User: The target is RuvC, the crossover junction endodeoxyribonuclease of Rickettsia typhi: MIVLGIDPALGNLGWALVAKEYTKLKYLASGTIKTHSKDEIHNRLAFINSTLEKVILKYQPNIAAIEETFINTNSVTSLKLGYARGAIMSLIGRYNLNMQEFKPNTVKKTVTGYGHAKKEQILYMIKHLIPGTDLITNSDEADAVALAYTSLVTKKY

The starting nanobody is: QLQLVESGGGLVQAGGSMRLSCAASRNVEFFEMGWHRQAPGKQRELVAKIVDDILNYADSVKGRFTISRDNTKNTVYLQMNSLKVEDTAVYYCAAYDSEEQRTYWGQGTQVTVSS

Modelled complex:
Amino acid sequence: MIVLGIDPALGNLGWALVAKEYTKLKYLASGTIKTHSKDEIHNRLAFINSTLEKVILKYQPNIAAIEETFINTNSVTSLKLGYARGAIMSLIGRYNLNMQEFKPNTVKKTVTGYGHAKKEQILYMIKHLIPGTDLITNSDEADAVALAYTSLVTKKY
Amino acid sequence: QLQLVESGGGLVQAGGSMRLSCAASRNVEFFEMGWHRQAPGKQRELVAKIVDDILNYADSVKGRFTISRDNTKNTVYLQMNSLKVEDTAVYYCAAYDSEEQRTYWGQGTQVTVSS
């Protein structure tokens, strides 16, 4: 069972791959996808998708775990996040991955025991929960790992 | 076991260029490979990493530094251009083997950028 965790963002997207083999969790890889606000939106989305496609082809995940977002206002920032999420979901569908969404507080509670955990607490806890994550220092990567972890320890059926 | 040996460090003028090499003692084609640095009094930070052909850079070096690898030589490179005094640090090669779930570090190489 291999989970691709995705922390959606147009500017700094985090991704991570975590496997579960029997009872052991196994960190495979993680990274970020960065785009610039000066670039055209369709080119930024295309770059995100082409990079995530390489990850999918390389690691062959079974599940994509994405942060669930509540957008209550029609702001420019909320709209651009919606574009990024839509592009990512379209890619997930093209590869027939099982998609799971998790609320931010659910992920925080699963990883730290507290629904309002700070980003430093998330980073600290993943290093104790998943062997091999000691090189991760970026909070977007850590959030992606936390999403993948949450998927692997949460009952799905 | 895996051994990582860095080379290419030294003294360079600001605005100059330098290339670091990290030679691995065996095949690292499927490893997450990266360069980290530690300036005096600071925590070690990621500079660049390569996972397959997916590249990540710290914001402070993007556009100036390029990570690459040559799998036929089991070697990872860091090309550093437009060097700044702030780039002064010990640079460490790191490798993660997901099969063994192990992280390996090189000994580090000093890079000093003078104004």

How does it sit?

Model: The structures and binding effects described here all come from computation rather than experiment. With each chain numbered sequentially, CDR2 lies along the target's S30 to K34 strand and reaches the helix carrying K54 and K58. CDR3 meets target L25 to L28 and, with framework W105, covers the target loop around L135.

User: Binder F30 grazes target K58, while K49 hydrogen-bonds to the target's S30 backbone and forms a salt bridge with its E141. What does F30Y/K49L do?

Model: It brings a large predicted loss, and the nanobody cannot be placed reliably. Leucine cannot make lysine's polar contacts, a plausible cause, though F30Y may contribute.

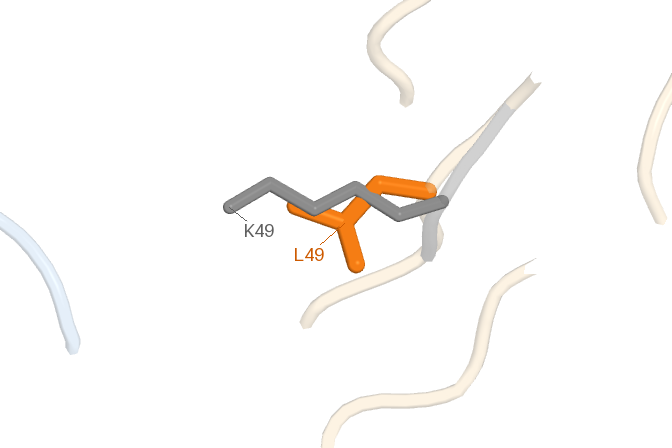
K49L, with the old binder overlaid on the new pose, shows the old side chain in gray and the new in orange, with no target residue (blue elsewhere) near enough to draw. In every panel, a dashed line is a polar contact in that particular model; a bond that most other predictions lack is treated as absent in the text.

User: What about A94K/Q101A? A94 touches target L135, and Q101 rests on target K26 while hydrogen-bonding to the L25 backbone.

Model: Computed binding goes down sharply. K94 still touches L135 and A101 still touches K26, but the bond to L25 disappears. Losing it, or putting a charge beside leucine, could be responsible.

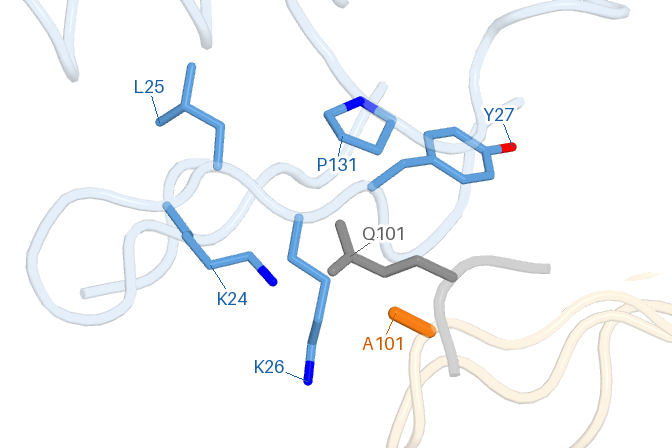
Q101A is shown with target K24 to Y27 and P131.

User: N56 lies against target G31 and T32, hydrogen-bonding to the T32 backbone. How does N56D fare?

Model: It ranks higher and becomes the parent sequence. D56 keeps those contacts, adds a hydrogen bond to the T32 side chain, and takes over a salt bridge to target K34 from binder D59. These additions probably outweigh repulsion from nearby target E141.

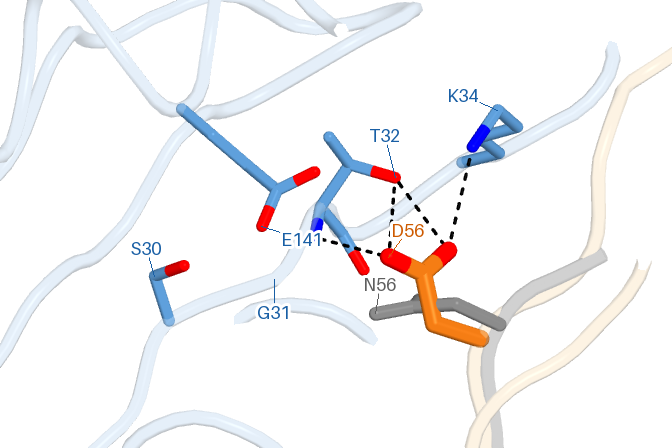
N56D is shown with target S30, G31, T32, K34 and E141.

User: And D56Q, replacing that partner of target T32 and K34?

Model: It is predicted to bind worse. Q56 keeps the T32 backbone bond and hydrogen-bonds to target E141, but loses the T32 side-chain bond, and the K34 salt bridge returns to binder D59. A short, negative side chain seems to suit this spot better.

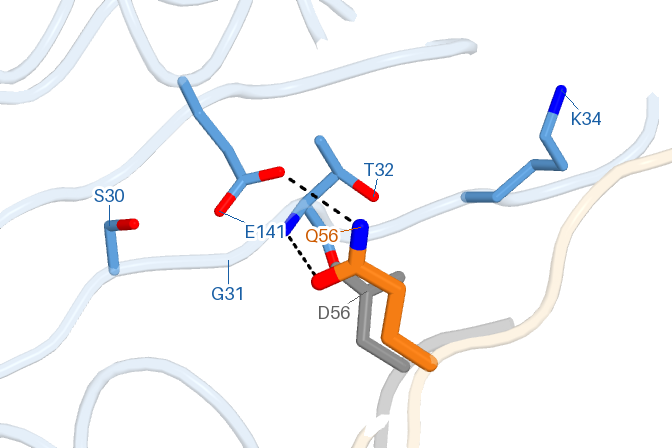
D56Q is shown with target S30, G31, T32, K34 and E141.

User: D52 touches target K58, while D56 and E99 pair with target K34 and K26, respectively. What happens with D52W/D56Y/E99W?

Model: This variant is expected to be a much weaker binder. W52 contacts target K58 and Y59, hydrogen-bonding to the latter, Y56 leans on target T32 and K34, and W99 only brushes K26. Aromatic packing apparently fails to replace the charge pairs at 56 and 99, although no substitution can be blamed alone.

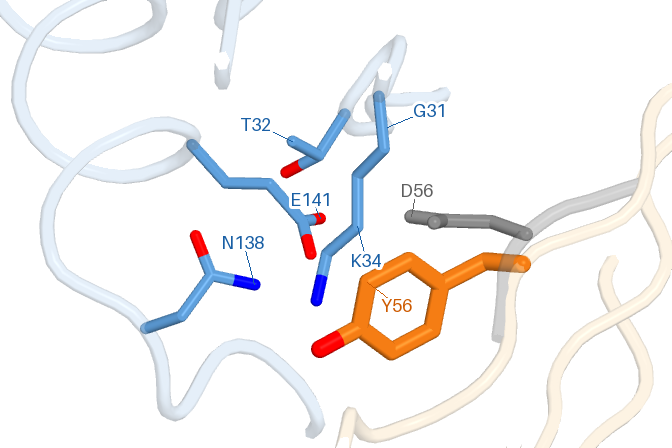
D56Y is shown with target G31, T32, K34, N138 and E141.

User: What of K49N/D53P? K49 holds target S30 and E141, and D53 now just grazes target K54.

Model: It ranks far lower, with no dependable pose. Removing K49 again coincides with an uncertain placement, suggesting that it is an anchor, but proline might also distort CDR2.

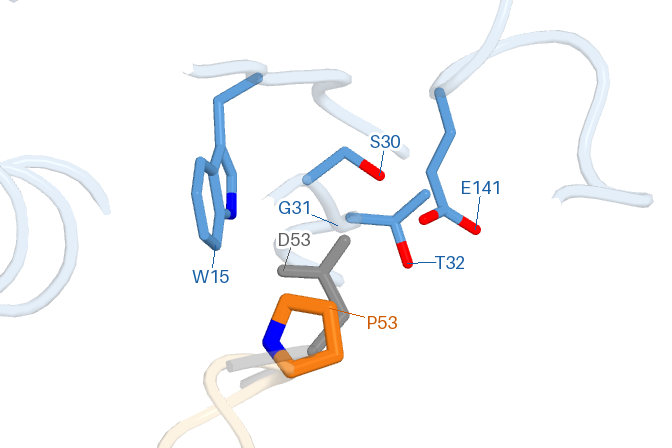
D53P is shown with the old binder overlaid on the new pose, beside target W15, S30, G31, T32 and E141.

User: Binder E29 and E100 have no lasting target contacts. Does E29P/E100L matter?

Model: Computed binding is about unchanged, so the parent sequence stays. Neither new residue engages the target, which may explain the tolerance.

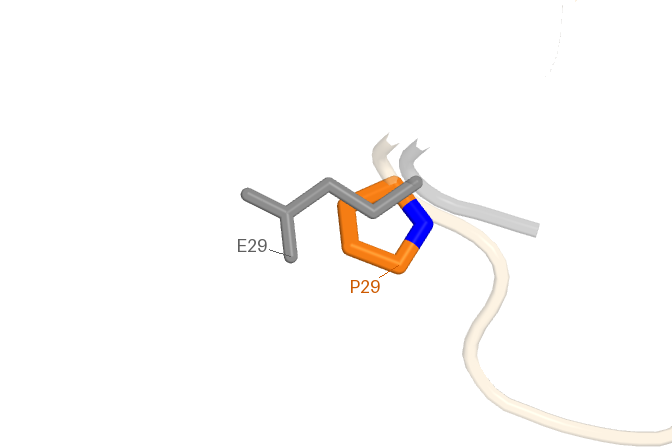
E29P is shown with no target residue close enough to draw.

User: D52 sits against target K58, and T103 against target L135. How does D52V/T103S compare?

Model: It gives a predicted gain, and both substitutions join the parent sequence. V52 still meets K58, while S103 retains L135 and hydrogen-bonds to target D134, as T103 does in the starting design. Binder I54 also shifts from target V55 to T51. The restored bond or a better nonpolar fit against the helix could help, but their effects cannot be separated.

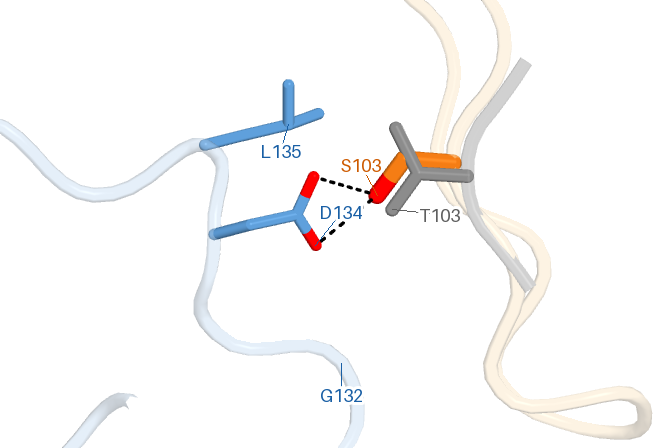
T103S is shown with target G132, D134 and L135.

User: E32 hydrogen-bonds to target Y27, and S98 touches target L28. What does E32I/S98A do?

Model: It ranks about level and is not kept. I32 trades the hydrogen bond for packing against target A29, perhaps an even exchange, while A98 stays on L28.

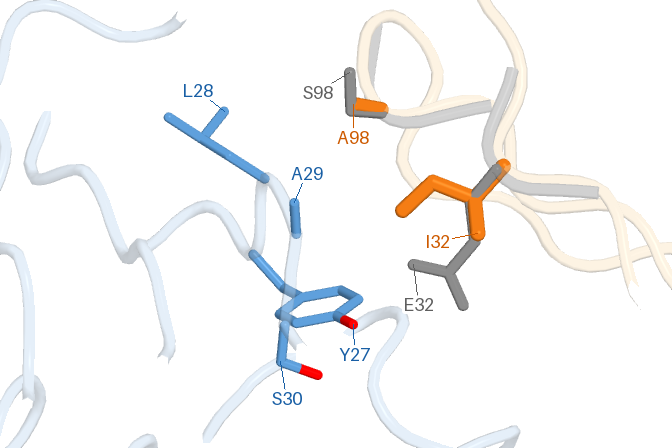
E32I/S98A is shown with target Y27, L28, A29 and S30.

User: And L55P/E100F, at two binder positions without steady contacts?

Model: There is no clear predicted gain or loss, and the parent sequence stands. P55 and F100 also find no steady partner, so the added aromatic ring presumably has little to contribute.

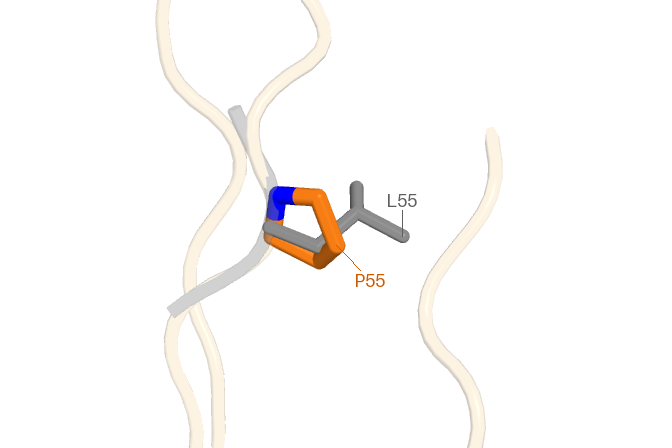
L55P is shown with no target residue in drawing range.

User: D53 and E100 now lack stable contacts, while S98 rests on target L28. What about D53G/S98A/E100L?

Model: It is predicted to bind about as well, and is not carried forward. G53 and L100 remain unengaged, and A98 only skims target K26 to L28. The replaced side chains appear dispensable here.

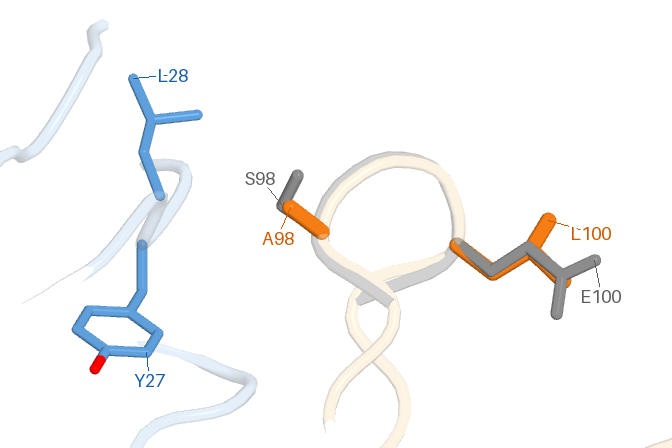
S98A and E100L are shown with target Y27 and L28.

User: How does E29P/F31A/S98A fare? Of the old residues, only S98 consistently touches the target, at L28.

Model: Computed binding goes up, making this the parent sequence. P29 has no steady contact, A31 lightly touches target L28 and Y59, A98 sits on L28, and binder V52 picks up target K54. E29P and S98A each appear in neutral variants, which hints at F31A or the combination, but nothing isolates it. These small contact changes do not clearly explain the gain.

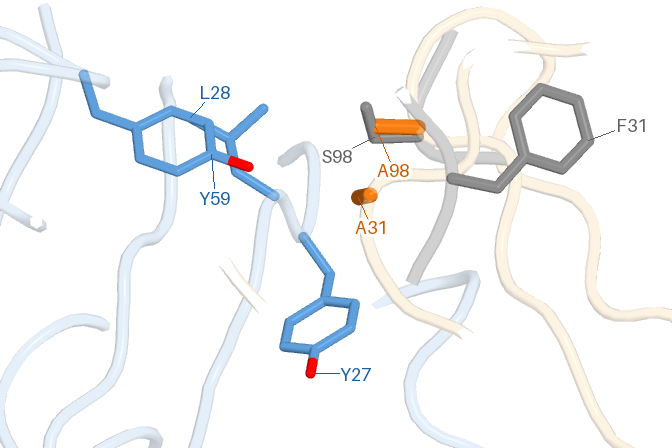
S98A and F31A are shown with target Y27, L28 and Y59.

User: Y96 lies against target Y27 and G132 and hydrogen-bonds to the Y27 backbone. What does Y96F do?

Model: It ranks about the same, so Y96 stays. F96 preserves the packing without the hydrogen bond, while binder Q101 switches its backbone partner from target L25 to Y27. The hydroxyl therefore seems optional.

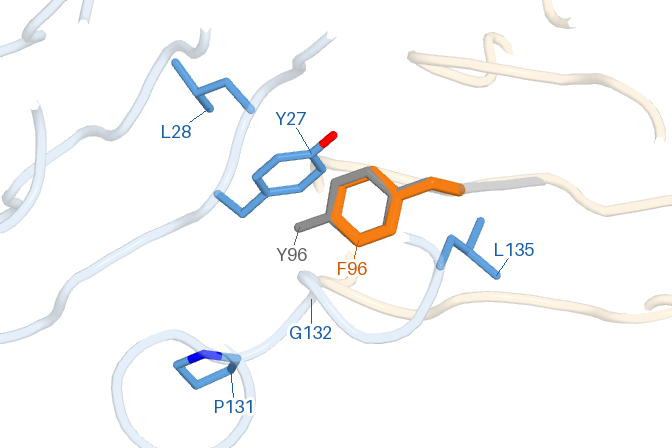
Y96F is shown with target Y27, L28, P131, G132 and L135.

User: And Y96H, starting from those same tyrosine contacts?

Model: It is expected to be a weaker binder. H96 still contacts target Y27 and G132 and hydrogen-bonds to both backbones, and binder Q101 makes the same switch. Since phenylalanine is tolerated, a larger, less polar ring probably matters more here than extra hydrogen bonds.

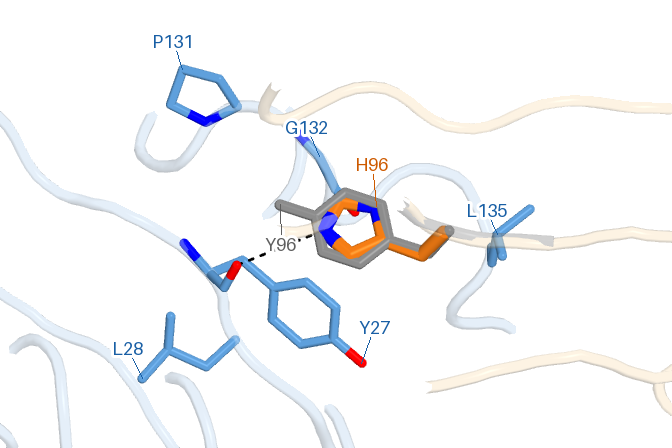
Y96H is shown with target Y27, L28, P131, G132 and L135.

User: Which design ranks highest overall?

Model: The one carrying E29P/F31A/D52V/N56D/S98A/T103S is predicted to bind far better than the start, with a confidently modelled interface: QLQLVESGGGLVQAGGSMRLSCAASRNVPFAEMGWHRQAPGKQRELVAKIVVDILDYADSVKGRFTISRDNTKNTVYLQMNSLKVEDTAVYYCAAYDAEEQRSYWGQGTQVTVSS

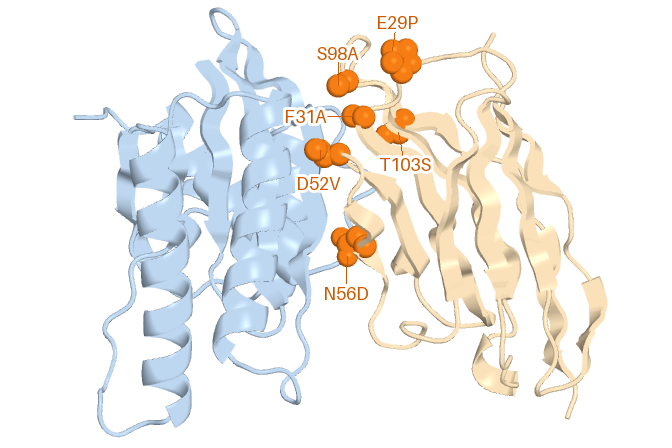
The whole final complex is shown with the target pale blue, the binder pale orange and the substituted side chains as orange spheres.

User: What does this target want from a binder?

Model: The predictions favor complementary charges in CDR2: lysine at 49 for target E141 and the S30 backbone, and aspartate at 56 for target T32 and K34. The evidence is cleanest at 56, where single substitutions put aspartate above asparagine and glutamine. Nearby, nonpolar binder V51, V52 and I54 cover target W15 and the neighboring helix.

In CDR3, they favor tyrosine or phenylalanine at 96, against target Y27 and G132. The best model also has binder E99 and Q101 holding target K26 and the L25 backbone, and binder A94, S103 and W105 around target L135, with serine's hydroxyl reaching D134. Binder positions 29, 55 and 100 appear permissive.

The predictions argue against histidine at 96. Less certainly, because these substitutions come in groups, they also discourage removing K49, replacing the acids at 56 and 99 with bulky aromatics, and putting lysine at 94 while shortening Q101.